User: The target is L-threonylcarbamoyladenylate synthase from Mycobacteriales: MSRTVDATDPQNREAALDTAANAVKGGRLVVLPTDTVYGIGCDAFDNEAVAALLRAKGRGPDMPVPVLVPSWTTIQGLVREYTYNMRKLVEAFWPGGLSMVVHQAPSLPWNLGDTRGTVMLRMPNQPIALELLERTGPMAVSSANISGQPPATNVQMAEDQLGADVTTYIDGGEAHHGVASTIVDLSSGRPRILREGAATTERVAEVLGMSSAELRGDV

The starting binder is a nanobody: QVQLVESGGGLVQPGGSLRLSCVDSRSPISGKDPNWYRQAPGKERELVAALEFEGLTNYADSVKGRFTISRDNAKNTVYLQMRDLKPEDTAVYYCNLYSPRRYTPSPWGQGTQVTVSS

Predicted complex (target, then binder):
Amino acid sequence: MSRTVDATDPQNREAALDTAANAVKGGRLVVLPTDTVYGIGCDAFDNEAVAALLRAKGRGPDMPVPVLVPSWTTIQGLVREYTYNMRKLVEAFWPGGLSMVVHQAPSLPWNLGDTRGTVMLRMPNQPIALELLERTGPMAVSSANISGQPPATNVQMAEDQLGADVTTYIDGGEAHHGVASTIVDLSSGRPRILREGAATTERVAEVLGMSSAELRGDV
Amino acid sequence: QVQLVESGGGLVQPGGSLRLSCVDSRSPISGKDPNWYRQAPGKERELVAALEFEGLTNYADSVKGRFTISRDNAKNTVYLQMRDLKPEDTAVYYCNLYSPRRYTPSPWGQGTQVTVSS
Repeated sequence: MSRTVDATDPQNREAALDTAANAVKGGRLVVLPTDTVYGIGCDAFDNEAVAALLRAKGRGPDMPVPVLVPSWTTIQGLVREYTYNMRKLVEAFWPGGLSMVVHQAPSLPWNLGDTRGTVMLRMPNQPIALELLERTGPMAVSSANISGQPPATNVQMAEDQLGADVTTYIDGGEAHHGVASTIVDLSSGRPRILREGAATTERVAEVLGMSSAELRGDV
Repeated sequence: QVQLVESGGGLVQPGGSLRLSCVDSRSPISGKDPNWYRQAPGKERELVAALEFEGLTNYADSVKGRFTISRDNAKNTVYLQMRDLKPEDTAVYYCNLYSPRRYTPSPWGQGTQVTVSS
């Protein structure tokens, strides 16, 4: 049995987020707004919930699930080493449209898919998402759609695809069709940009003290 | 092993149109995020258009409203439809695929030359 909760009205927001947080803590799937499209999410440390998320999307473990965090301080327990480069990116771009691929801390009790010892981390620039994450801690979050179908920009689109697999749909209104996050790999030696999105290659390179050509791997 | 081949470039007058294609003969493009980059003489390679697996698009400001990225998974092909071409669009155009499984983009191909001149 699934329900939609209204987070657009400030008078309803606390109750909506409490309902969604309880679902997450209970090992259930929720749909939430993000700064790009709506996401489907669960407790990152609940391996059965992550497996259920992948099944709801029709996705195998070969497409690992990113982790959203409520704050930059949360990541120190999630990563093998919190490096100078990580701190520079966080200070410049979080909350916002930059994701980092980093080595995860050894022995974390999670299974996000075939990650090969890495995790993709981001602090989203969306107030409803951040308030939920403050209550739940790190969440595994992917786009709210069946794999290969259009991503959801409102809760009705998400419900049409995901149905009763999701316990709670958080209505945050229409999602803006924003630019996807920039992805920077910090797990393979020198920093490398994997995808340019909201943060330009030039700005990321400036923050890291590198040339744009070095960050692209052109030199 | 990814092997991308760009095609569809050529000489065109200002205001003209071209449709670039990028095919991968060795692996499926489904589940990957295609990108188009370009490099003009004396300039750095720059992003032109990106299409995330989930359908999000990102276009350089200079091409918004004129260029459209798309894909045809059945033909294993990525497209860049370019309309209202300007001399400033003259460059070698490259496609690239970001794979979530590898956290790396594909290697660069040879590219396809687009030349816009009167």

How does it sit?

Model: All structures and binding outcomes here are computed, not measured. Numbering is sequential along each chain.

In the binder's CDR3 loop, Tyr98, Tyr103 and Pro105 cover a hydrophobic target patch of Val101, Met120, Ile183 and Leu194, while Arg101 pairs with target Asp62. Asp33 in CDR1 and Glu52 in CDR2 form salt bridges with target Arg195, and framework residues Glu44 and Arg45 hold target Arg216.

User: What does Tyr98Ile do?

Model: Predicted affinity decreases sharply. The tyrosine rests against target Ile183 and Leu194, and isoleucine may be too short to replace it, though the variant cannot be placed reliably. The starting design remains the parent, the best so far.

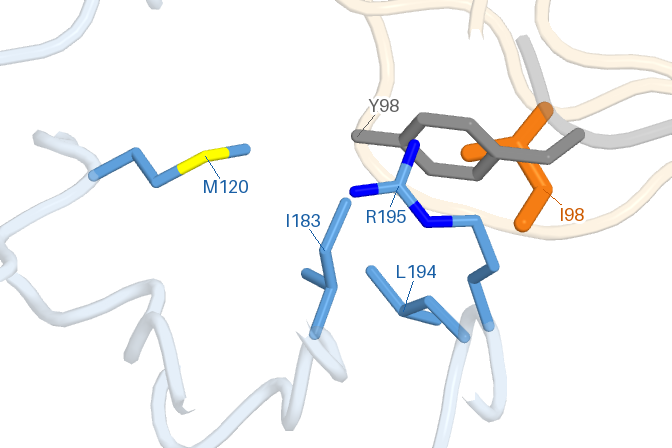
Tyr98Ile, with the old side chain gray, the new one orange, and target residues including Ile183 and Leu194 blue. Only one of the repeated predictions is pictured each time, with dashes for its possible hydrogen bonds; the description keeps to bonds found in a majority of the models.

User: And Phe53His+Arg102Gly?

Model: This is expected to be a stronger binder, and becomes the parent. Phe53 only grazes the target, whereas histidine's polar ring hydrogen-bonds to target Arg59 and lies against Met63. Arg102 has no steady partner, and glycine just brushes target Arg116. Neither substitution can be credited alone.

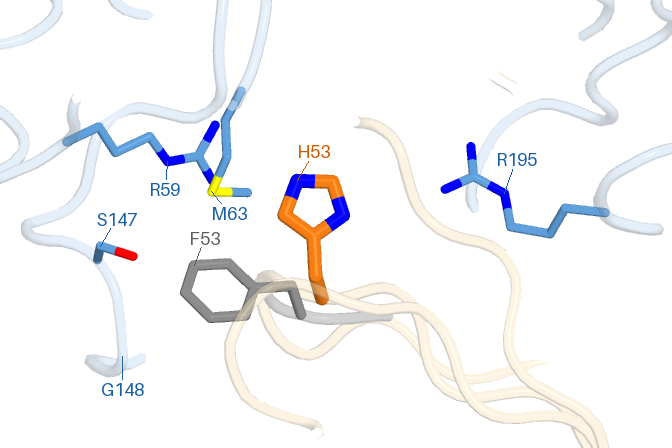
Phe53His beside target Arg59 and Met63.

User: What about Glu52Trp?

Model: Predicted affinity increases greatly, and the substitution is carried forward. The parent's glutamate lies against only target Ala180. Tryptophan spreads across target Val179, Ala180, Arg195 and Gly197 and hydrogen-bonds to the Glu196 backbone. Its broad ring and NH donor probably suit this surface, outweighing binder His53's loss of its previous contacts.

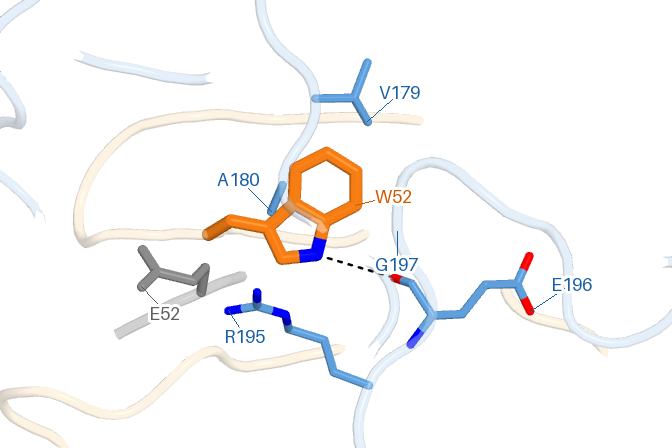
Glu52Trp with target Val179, Ala180 and Arg195 to Gly197.

User: How does Tyr98Pro+Pro100Ala fare?

Model: It is expected to be a much weaker binder. The pose shifts, and of tyrosine's target partners Ile183, Leu194 and Arg195, proline keeps only Leu194. Binder position 100 moves from target Met63 to Ile183. Relocating a proline may reshape CDR3.

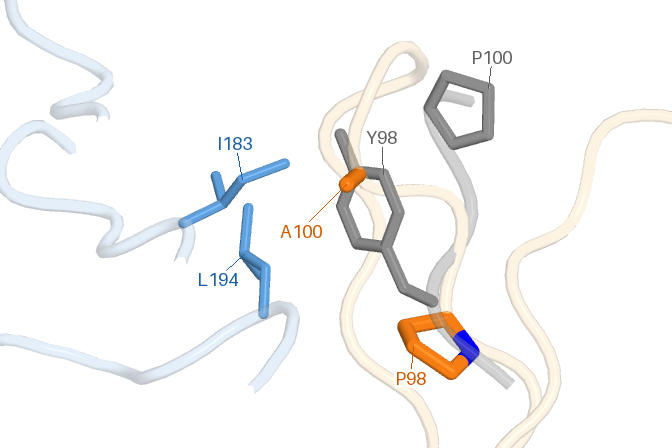
Tyr98Pro+Pro100Ala near target Ile183 and Leu194, with the parent overlaid on the new pose.

User: Tyr103Thr?

Model: Predicted affinity decreases steeply. Tyrosine nestles against target Pro64, Val101 and Met120, while threonine merely skims Ser188. Binder Arg101 also loses its salt bridge, suggesting that the large ring anchors the surrounding loop.

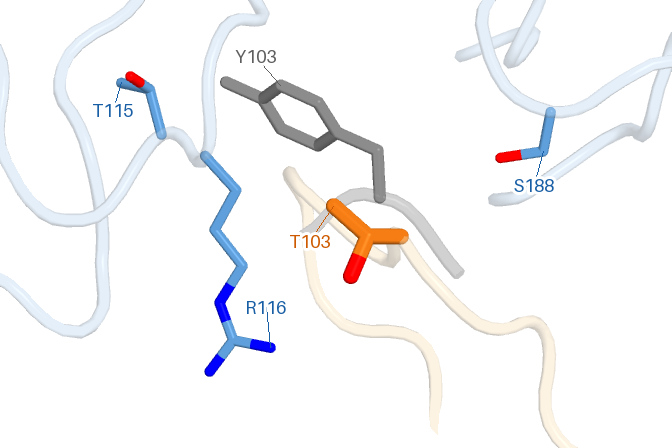
Tyr103Thr near target Arg116 and Ser188, with the parent overlaid on the new pose.

User: What happens with Gly55Ser?

Model: Predicted affinity is essentially unchanged, so the parent stays. Glycine grazes target Pro151, and serine grazes Pro150 too, apparently too lightly to matter.

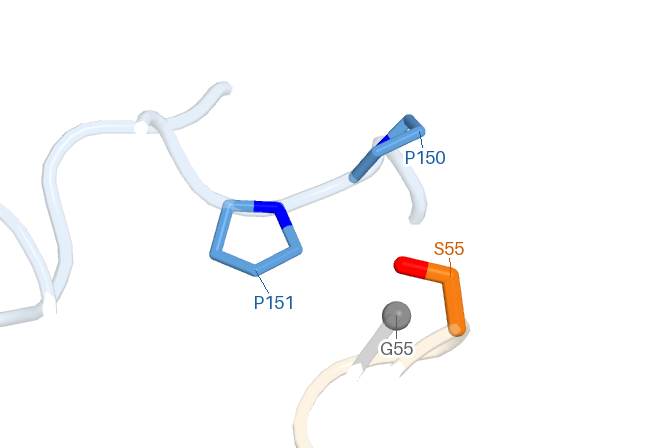
Gly55Ser beside target Pro150 and Pro151.

User: And Glu54Met+Tyr103Phe?

Model: A far weaker binder is expected. In the parent, Glu54 meets target Gly148 and Tyr103 sits on the hydrophobic patch. The variant has no dependable pose, so contacts cannot show whether the lost charge or the lost hydroxyl matters.

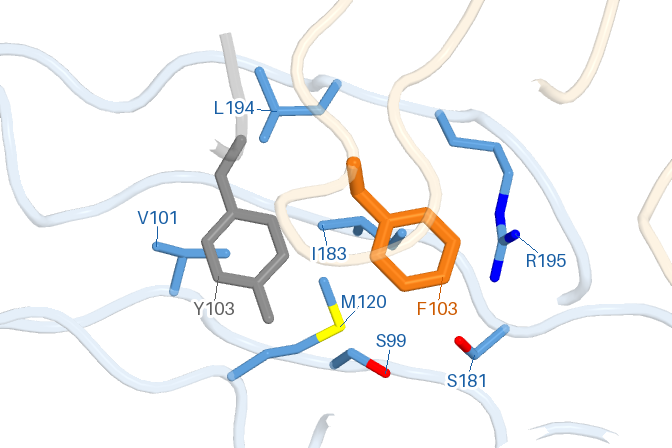
Tyr103Phe laid onto the parent's pose, near target Val101 and Met120.

User: What of His53Gln+Pro100Tyr?

Model: Predicted affinity decreases greatly. The parent's His53 touches target Pro151, and its Pro100 touches target Met63. The variant's placement is uncertain, leaving the cause unresolved.

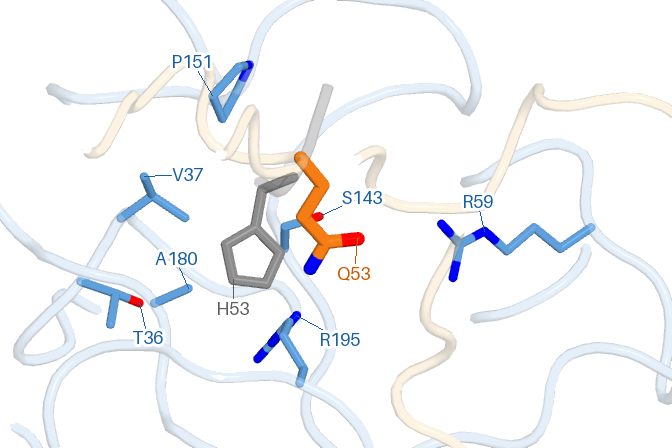
His53Gln laid onto the parent's pose, near target Arg59, Ser143 and Pro151.

User: How about Gly102His?

Model: This is expected to be a much weaker binder. Glycine hardly touches the target. Histidine settles against target Arg116, but binder Asp33, His53 and Glu54 all lose packing. The loop may need glycine's small size or flexibility to seat the rest of the interface.

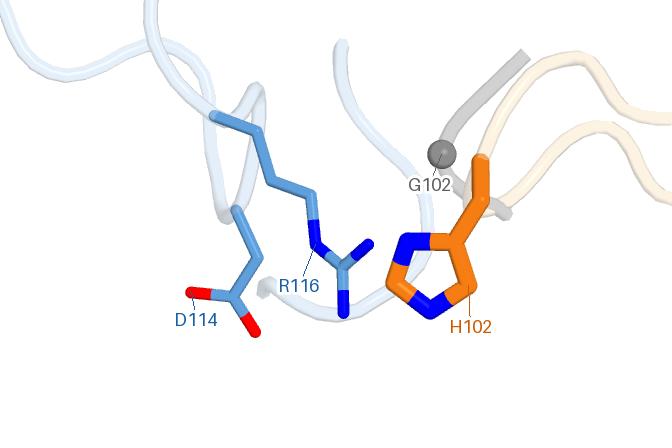
Gly102His with target Asp114 and Arg116.

User: Asp33Ser+Gly102Leu?

Model: Predicted affinity decreases sharply, and no trustworthy pose emerges. Serine removes the charge that pairs with target Arg195, and leucine adds bulk where glycine just brushes target Asp114. Either could be responsible.

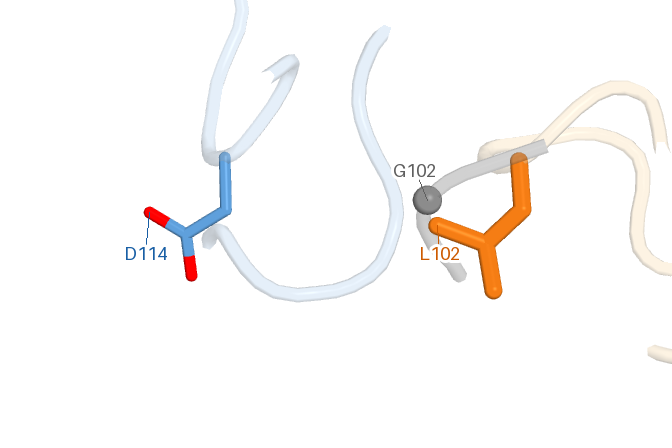
Gly102Leu laid onto the parent's pose, near target Asp114.

User: What does Gly55Leu+Arg101Tyr do?

Model: It brings a large decrease in predicted affinity. Leucine gains packing against target Gln149 and Pro150. Tyrosine meets target Pro64 and Pro66, giving up arginine's contact with Met63 and salt bridge with Asp62. The lost charge pair is a plausible cause, but is not tested separately.

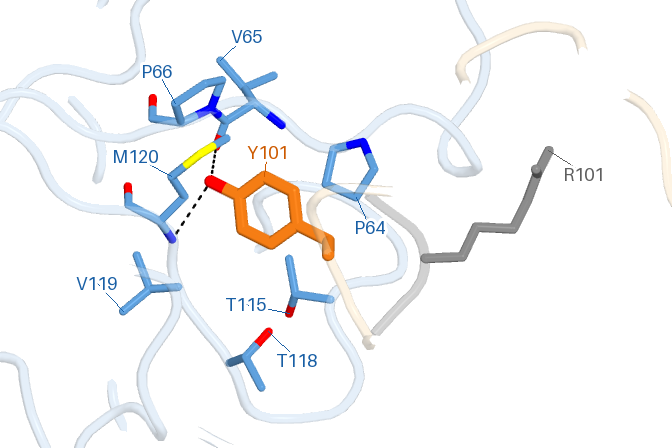
Arg101Tyr near target Pro64 and Pro66, with the parent overlaid on the new pose.

User: And Pro100Asp?

Model: A much weaker binder is expected. Aspartate gains a salt bridge with target Arg59, but binder positions 100 and 101 both lose contact with target Met63. Proline's nonpolar ring or its rigidity probably matters more than the new charge pair.

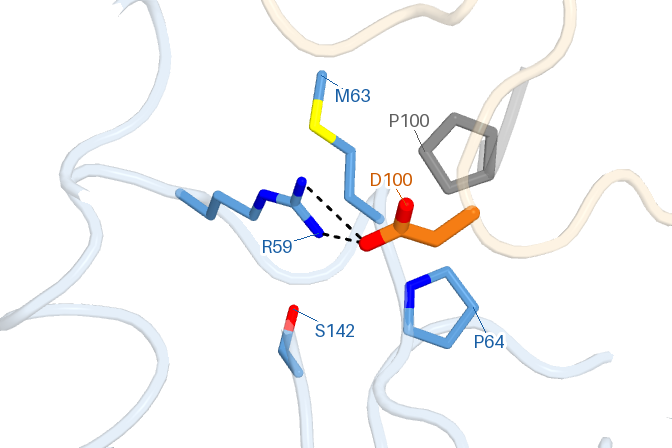
Pro100Asp with target Arg59 and Met63.

User: What about Pro105Arg?

Model: Predicted affinity increases, making this variant the parent. Proline lies against target Arg192 and Leu194. Arginine keeps the Leu194 contact and hydrogen-bonds to the backbone of target Ile193 and Arg216. Its long stem seems to preserve packing while its tip reaches backbone oxygens, though binder Arg45 loses a salt bridge with target Asp218.

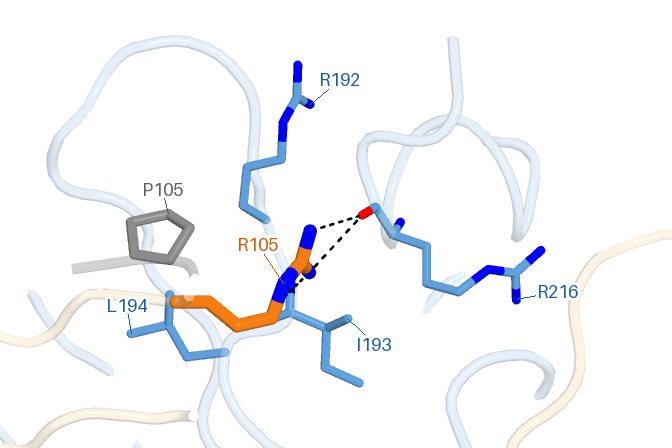
Pro105Arg with target Arg192, Ile193, Leu194 and Arg216.

User: How does Tyr98Val fare?

Model: Predicted affinity decreases greatly. Valine keeps target Leu194 but loses Ile183 and Arg195, and binder Asp33 loses its salt bridge with that arginine. As with isoleucine, a smaller hydrophobic side chain appears unable to span what the ring covers.

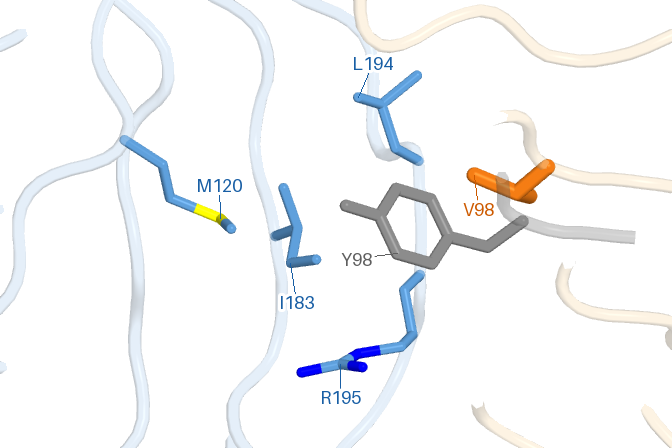
Tyr98Val with target Ile183, Leu194 and Arg195.

User: And Pro100Leu+Arg105Lys?

Model: It is expected to be a weaker binder, so the parent stays. Leucine still touches target Met63. Lysine retains target Leu194 and the bond to Arg216 but misses Ile193, and binder Trp52 loses its hydrogen bond. Those losses may explain the decrease, though the substitutions cannot be separated.

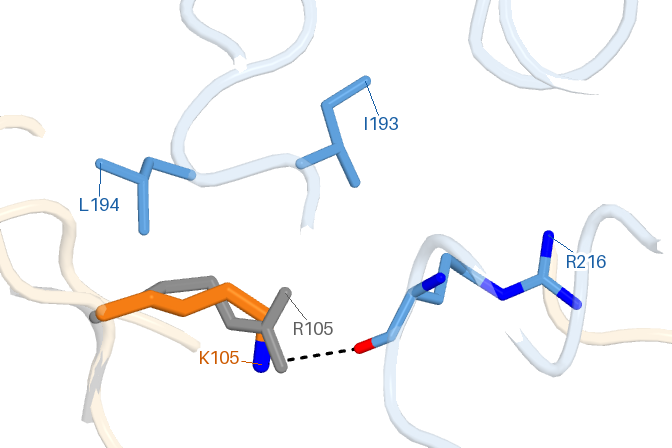
Arg105Lys with target Ile193, Leu194 and Arg216.

User: Which design comes out best?

Model: The one carrying Glu52Trp+Phe53His+Arg102Gly+Pro105Arg: QVQLVESGGGLVQPGGSLRLSCVDSRSPISGKDPNWYRQAPGKERELVAALWHEGLTNYADSVKGRFTISRDNAKNTVYLQMRDLKPEDTAVYYCNLYSPRGYTRSPWGQGTQVTVSS

It is expected to be a far stronger binder than the start, and its interface is modelled with confidence.

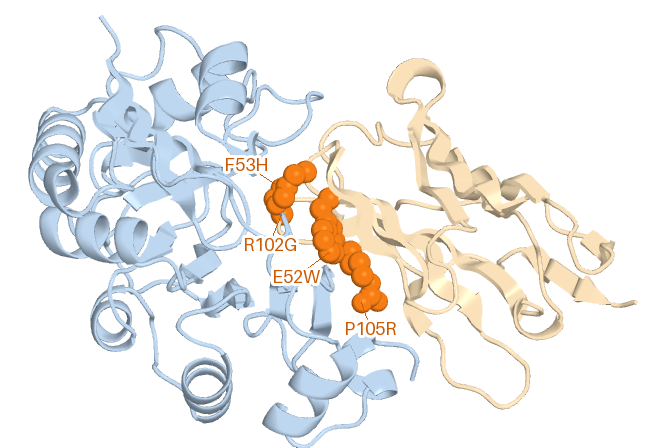
The final complex, with the target pale blue, the binder pale orange and the substituted side chains as orange spheres.

User: What does this target want from a binder?

Model: The predictions favor large aromatic side chains at three binder positions: Trp52 across target Val179, Ala180 and Arg195, Tyr98 on target Ile183 and Leu194, and Tyr103 on target Pro64, Val101 and Met120. They also favor a long hydrogen-bond donor, Arg105, reaching the target backbone. Around these, the best design keeps salt bridges from binder Asp33, Glu44 and Arg101 to target Arg195, Arg216 and Asp62, respectively.

Within CDR3, the predictions favor rigid, nonpolar Pro100 and tiny Gly102, while position 55 in CDR2 accepts glycine or serine. They argue against shrinking either tyrosine, putting an acid at 100 or adding bulk at 102, even when the change offers a new contact.